Researcher: The target is the bacterial structural protein P5: MIDRNNPPRGVRNNNPGNLRHGSPWEGLAAAQTDSAFCTFVRDEDGLRALAKVLLKYERDGLNTVRGILNKYAPDTENDTEGYIAHVAARIGVAPGAPISVKDNLEPLMRAIVDHENGRGWADHYAPATYAAAIRRAKGMA

The starting minibinder is: DDDDLFADKDEQDILYEVLQELEKQGFDLNKIINVLIKVFKKYKKQGKITFDFILEVAKELLKK

Predicted complex (target, then binder):
């Protein structure tokens, strides 16, 4: 149950993956006010950047639910293990089984959004917004 | 489309530590960010953060 009147930092920044400064991401706001995380003009821009990170992991040879989620959100607490189990079950694979990242971007992105912003915040964004971000990240626009 | 060179979380965290130190030294946030992006575009073919990258960031910030 999310409070849309009190969004977390990543949602306020249109950066639900909490990506940091340095990369010249398409859609970065002209003025940045958060020293820790990028601010994007639109939510679709921030989701696109998140998808691009996951696609880069695949190009670099990281293609398991466990590997990807541990890389993106390394955590000594048991929070990340819950997201690993949930995504692996949703896709229908073992957590360590190789997957097509490009064909499973949305469930991976949703897990990261929930991890970074709090449970339920993945649903803040419409399915169409995820789809548009993914198309752009794949270069299909 | 090559805007994802430093997409790796470990690389992002290194850049954040550099940014924090530069802010502590009194540099403007948006100037730091613009310099990081400028130097990133210049060094993107290297594929990782090096001491030369960090030194070039400092050099760019100190230009008059």
């Amino acid at each position: 149950m999310i409070d849309r009147n009190n969004p977390p930092r990543g949602v306020r920044n249109n950066n639900p993956g909490n990506l940091r400064h340095g990369s010249p991401w398409e859609g970065l706001a002209a003025a940045q006010t958060d020293s820790a995380f990028c601010t994007f003009v639109r939510d679709e821009d921030g989701l696109r950047a998140l998808a691009k990170v996951l696609l880069k992991y695949e190009r670099d040879g990281l293609n398991t639910v466990r590997g990807i989620l541990n890389k993106y959100a390394p955590d000594t607490e048991n929070d990340t293990e819950g997201y690993i189990a949930h995504v692996a079950a949703r896709i229908g694979v073992a957590p360590g089984a190789p997957i097509s990242v490009k064909d499973n971007l949305e469930p991976l992105m949703r897990a990261i959004v929930d991890h970074e912003n709090g449970r339920g915040w993945a649903d803040h964004y419409a399915p169409a917004t995820y789809a548009a971000a993914i198309r752009r990240a794949k270069g299909m626009a | 489309d090559d805007d994802d060179l430093f997409a790796d979380k470990d690389e992002q965290d290194i850049l954040y530590e550099v940014l924090q130190e530069l802010e502590k030294q009194g540099f403007d946030l948006n100037k730091i960010i613009n310099v990081l992006i400028k130097v990133f575009k210049k060094y993107k073919k290297q594929g990782k953060i090096t001491f030369d990258f960090i030194l070039e960031v400092a050099k760019e910030l100190l230009k008059k």

Modeller: All structures and effects on binding here are computed estimates, with no experimental test behind them.

Researcher: What does D to W at position 3, in the binder's N-terminal loop, do?

Modeller: Predicted affinity is lower, so the starting design remains the template. Binder D3 forms salt bridges with target R48 and K52, hydrogen bonds to the E26 backbone and rests against P24 and W25. Tryptophan instead lies against target K52, L55 and K56, and neighbouring binder D4 loses its bridge to target R59. New contacts from binder F6 and A7 apparently cannot repay the lost charge pairing.

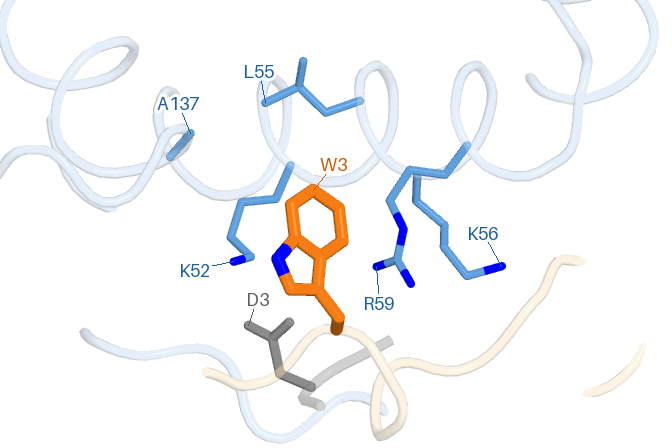
D to W at position 3, with the old binder laid onto the new pose, the old side chain gray, the new one orange and target K52, L55, K56 and R59 blue. The close-ups each come from a single predicted structure, whose polar contacts are dashed; only those that persist from model to model count as bonds in the text.

Researcher: What about Q to W at position 12, in the first helix?

Modeller: The modelled interaction gets much weaker, and the template keeps Q12. Glutamine fits against target L19 and R20 and hydrogen bonds to the R20 backbone. With tryptophan, the binder cannot be placed reliably. The bulky ring may not fit where a slender polar side chain does.

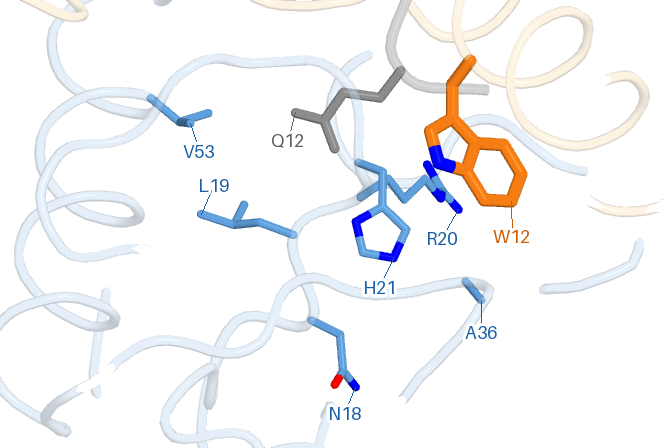
Q to W at position 12, with target L19, R20 and H21.

Researcher: And L to Y at position 15, in the same helix?

Modeller: Predicted affinity is far lower, so leucine stays. It only grazes target H21 and G22, and the tyrosine variant has no dependable bound arrangement, so the contacts do not explain a loss this large.

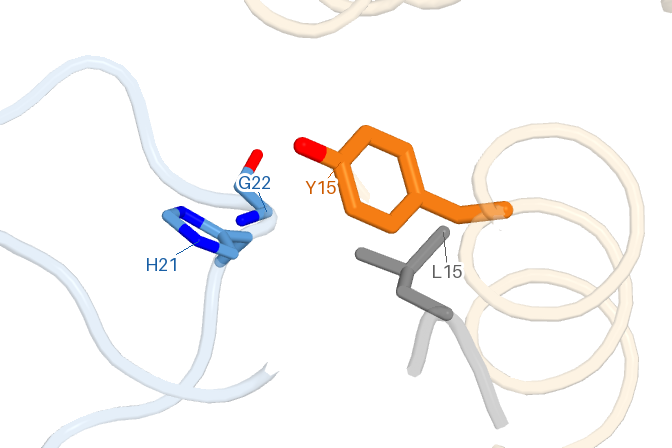
L to Y at position 15, with target H21 and G22.

Researcher: Back in the loop, how does D to L at position 4 fare?

Modeller: It weakens the modelled interaction and is dropped. Binder D4 sits against target W25 and K52 and pairs with R59, whereas leucine merely brushes S23 and P24. The salt bridge from binder D8 to target K71 also disappears. The acid probably helps hold the loop against this positively charged surface.

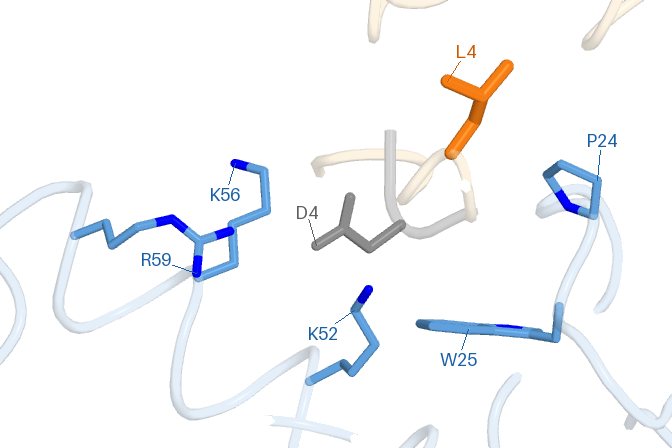
D to L at position 4, with target P24, W25, K52 and R59.

Researcher: What happens with N to F at position 34, in the second helix?

Modeller: Predicted affinity is much higher, and this variant becomes the template. Asparagine has no lasting contact with the target, while phenylalanine lies against target A30 and Q32, plausibly covering loop surface that the smaller side chain leaves exposed. The pose also shifts. Binder F6 reaches target W25 and K56, the backbone of binder A7 hydrogen bonds to target S23, and binder D3 leaves target P24, W25 and E26. The benefit may therefore extend beyond the ring's own contacts.

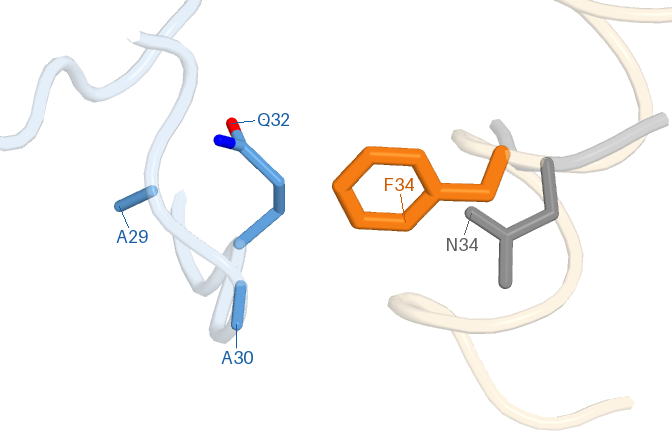
N to F at position 34, with target A29, A30 and Q32.

Researcher: How about A to P at position 7, in the loop?

Modeller: The modelled interaction gets stronger, so P7 joins F34 in the template. Alanine's backbone hydrogen bond to target S23 gives way to a proline resting on target G22. Target S23 now hydrogen bonds with the backbone of binder L5 and touches binder I37, although binder D13 loses its salt bridge to target R20. Proline restricts the backbone and may steady a loop shape that suits this surface.

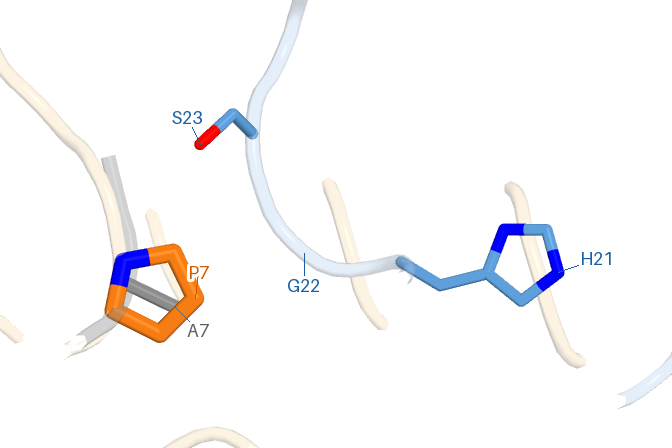
A to P at position 7, with target H21, G22 and S23.

Researcher: What does L to Q at position 15 give?

Modeller: A much lower predicted affinity, so the template is unchanged. Both side chains only skim target H21 and G22, and binder D13 even regains its bridge to target R20, so the contacts offer no explanation. Glutamine and tyrosine both introduce a polar group, which might disturb the binder's own hydrophobic packing.

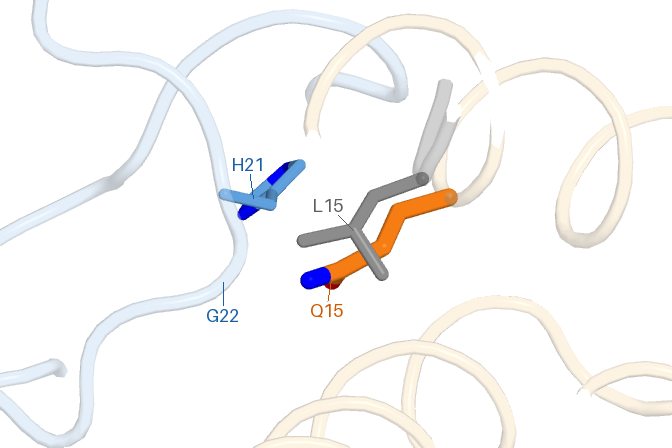
L to Q at position 15, with target H21 and G22.

Researcher: And L to I at position 19, further along the first helix?

Modeller: Predicted affinity is about the same, and L19 is retained. Leucine contacts target S35, and isoleucine reaches H21 as well. These similarly sized hydrophobic side chains seem to serve equally well.

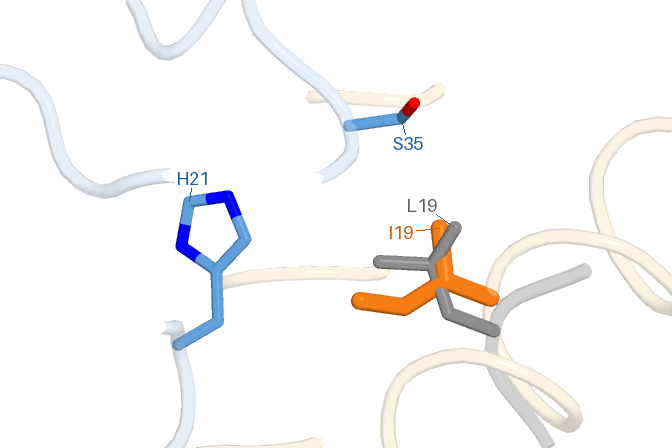
L to I at position 19, with target H21 and S35.

Researcher: Suppose L to N at position 5, in the loop, comes with Q to E at position 12.

Modeller: The modelled interaction is essentially unchanged, and neither is carried forward. Binder E12 stays against target R20 and adds a salt bridge and a backbone hydrogen bond to it, while binder D13 also pairs with that arginine. Binder N5, however, loses the backbone hydrogen bond that leucine makes to target S23. Gains and losses may cancel, but the pair does not reveal either substitution's separate effect.

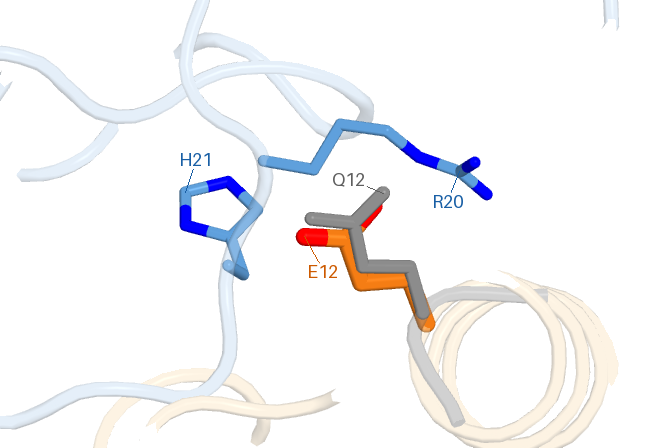
Q to E at position 12, with target R20 and H21.

Researcher: What about D to W at position 1, at the loop's tip, with I to N at position 33, in the second helix?

Modeller: Predicted affinity falls sharply, and both are discarded. In the template, binder D1 hardly reaches target P24, while binder I33 nestles against target H21 and Q32. The variant has no trustworthy pose. Position 33 has more contact to lose, but this pair alone cannot assign the blame.

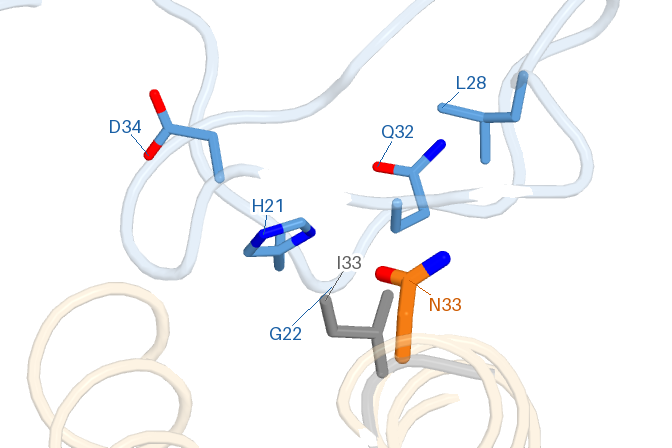
I to N at position 33, with target H21, G22, L28 and Q32.

Researcher: And I to Q at position 33 on its own?

Modeller: The modelled interaction again gets far weaker, so I33 stays. No reliable bound arrangement emerges here either, showing that a polar amide at this position can do the damage without a change at position 1. The surface at target H21 and Q32 probably needs isoleucine's compact hydrophobic shape.

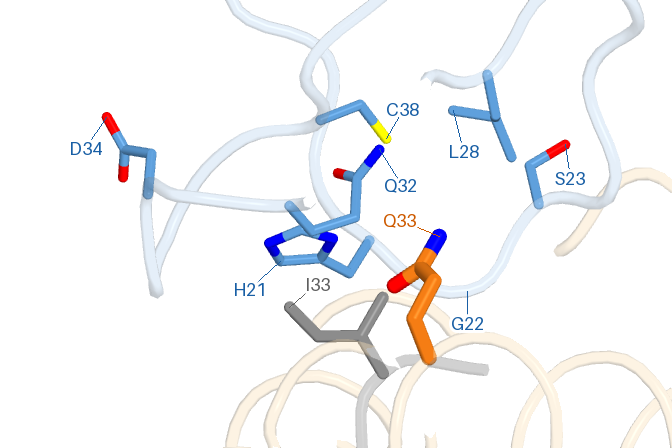
I to Q at position 33, with target H21, G22, L28 and Q32.

Researcher: How does L to T at position 29, also in the second helix, compare?

Modeller: Its predicted affinity is lower, and the template keeps leucine. Binder L29 spans target T33 and S35, while threonine touches only S35. The shorter, more polar side chain likely covers less of this loop.

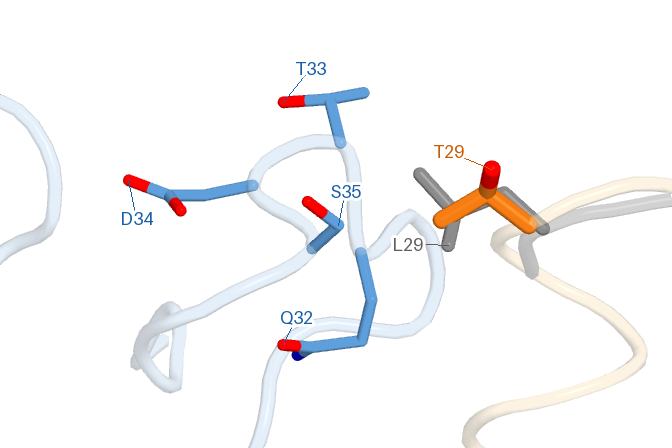
L to T at position 29, with target Q32, T33, D34 and S35.

Researcher: What follows from D to N at position 1?

Modeller: Predicted affinity holds about level, and D1 remains. Aspartate makes only a glancing contact with target P24, and asparagine makes no persistent one. The charge at this tip appears to matter little in this template.

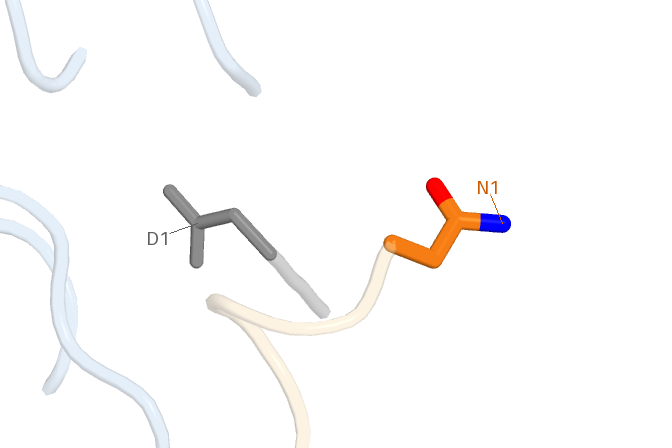
D to N at position 1, with the old binder laid onto the new pose and no target residue close enough to be drawn.

Researcher: And F to D at position 34?

Modeller: That greatly weakens the modelled interaction, so F34 is kept. Aspartate gives up the ring's contacts with target A30 and Q32, and binder N30 loses its hydrogen bond to the target A30 backbone. Neither asparagine nor aspartate engages the target steadily from here, which suggests that the site rewards a large nonpolar side chain.

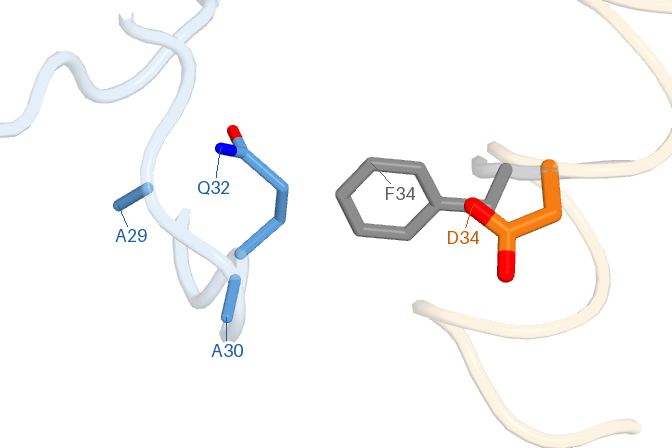
F to D at position 34, with target A29, A30 and Q32.

Researcher: What about F to I at position 6, in the loop, together with F to N at position 40, in the second helix?

Modeller: Predicted affinity is higher, and both enter the template. Binder I6 keeps phenylalanine's contacts with target W25, V53 and K56, though not K52. Binder N40 still sits against target G22 and adds a hydrogen bond to its backbone, which glycine leaves accessible. Elsewhere, binder D1 pairs with target K52, binder L5 meets target P24, and binder D3 replaces D4 as the partner of target R59. The new hydrogen bond and the rearranged loop could both help, so neither substitution gets the credit alone.

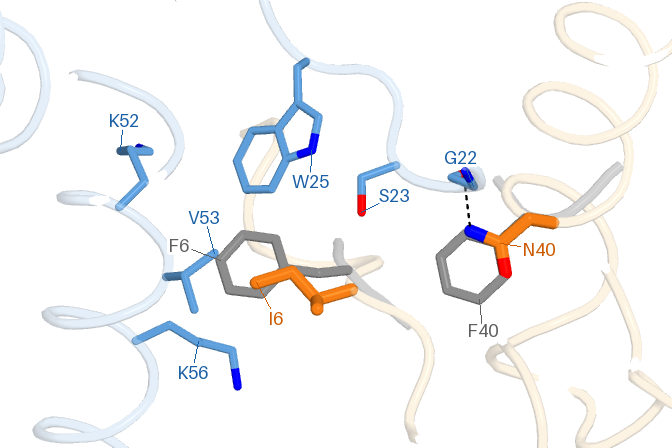
F to I at position 6 and F to N at position 40, with target G22, W25, K52, V53 and K56.

Researcher: How does L to F at position 15 turn out?

Modeller: The modelled interaction is about as strong as before, so L15 stays. Phenylalanine settles against target G22, which leucine only grazes, and binder D1 takes over from D2 in hydrogen bonding to the target E26 backbone. Tolerance of this ring suggests that polarity, more than size, is the trouble with tyrosine and glutamine, although those variants come from earlier templates.

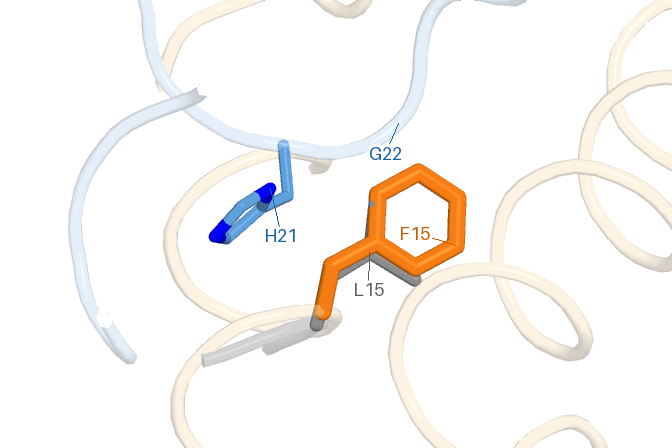
L to F at position 15, with target H21 and G22.

Researcher: And D to E at position 1 with D to A at position 2?

Modeller: There is no appreciable change in predicted affinity, and neither is adopted. Binder E1 loses aspartate's salt bridge to target K52. Binder A2 stays against target P24 and W25 and gains a backbone hydrogen bond to S23, but gives up the bridges to R48 and K52 and the bond to the E26 backbone. It also removes a negative charge near target E26, and relieving that repulsion may help offset the losses.

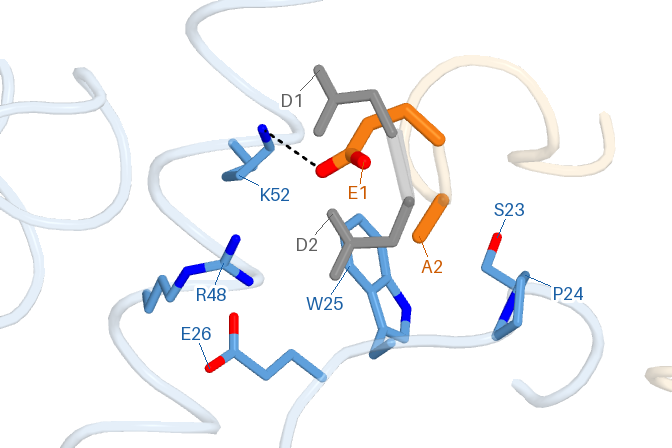
D to E at position 1 and D to A at position 2, with target S23, P24, W25, E26, R48 and K52.

Researcher: Which design is best overall?

Modeller: The one combining F to I at position 6, A to P at position 7, N to F at position 34 and F to N at position 40. Its predicted affinity is far higher than the starting design's, and its interface is modelled with confidence.

Its sequence is: DDDDLIPDKDEQDILYEVLQELEKQGFDLNKIIFVLIKVNKKYKKQGKITFDFILEVAKELLKK

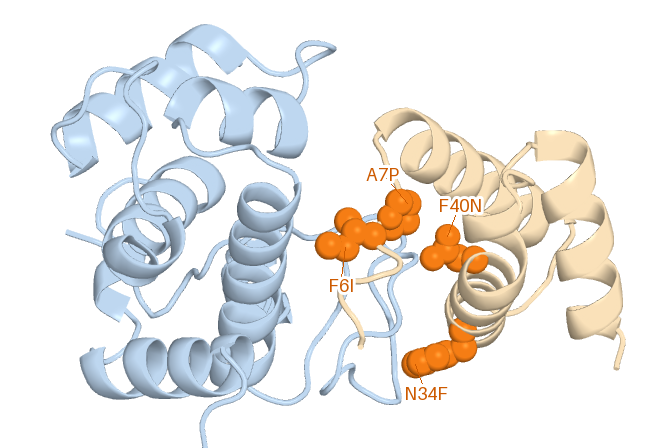
The whole final complex, with the target pale blue, the binder pale orange and the side chains that differ from the start as orange spheres.

Researcher: So what does this target want from a binder?

Modeller: The predictions favor hydrophobic side chains on the binder's second helix against the target's loops: L29 on target T33 and S35, I33 on target H21 and Q32, and F34 on target A30 and Q32. In the binder's loop, they favor P7 against target G22 and acids at positions 3 and 4 near the target's basic patch of R48, K52 and R59. Binder I6, against target W25, V53 and K56, and binder N40, hydrogen bonded to target G22, are favored as a pair.

On the first helix, they favor a slender polar residue at position 12 beside target R20, and a nonpolar one at position 15. They disfavor tryptophan at 12, the polar replacements tried at 15, 29, 33 and 34, and hydrophobic replacements for the acids at 3 and 4.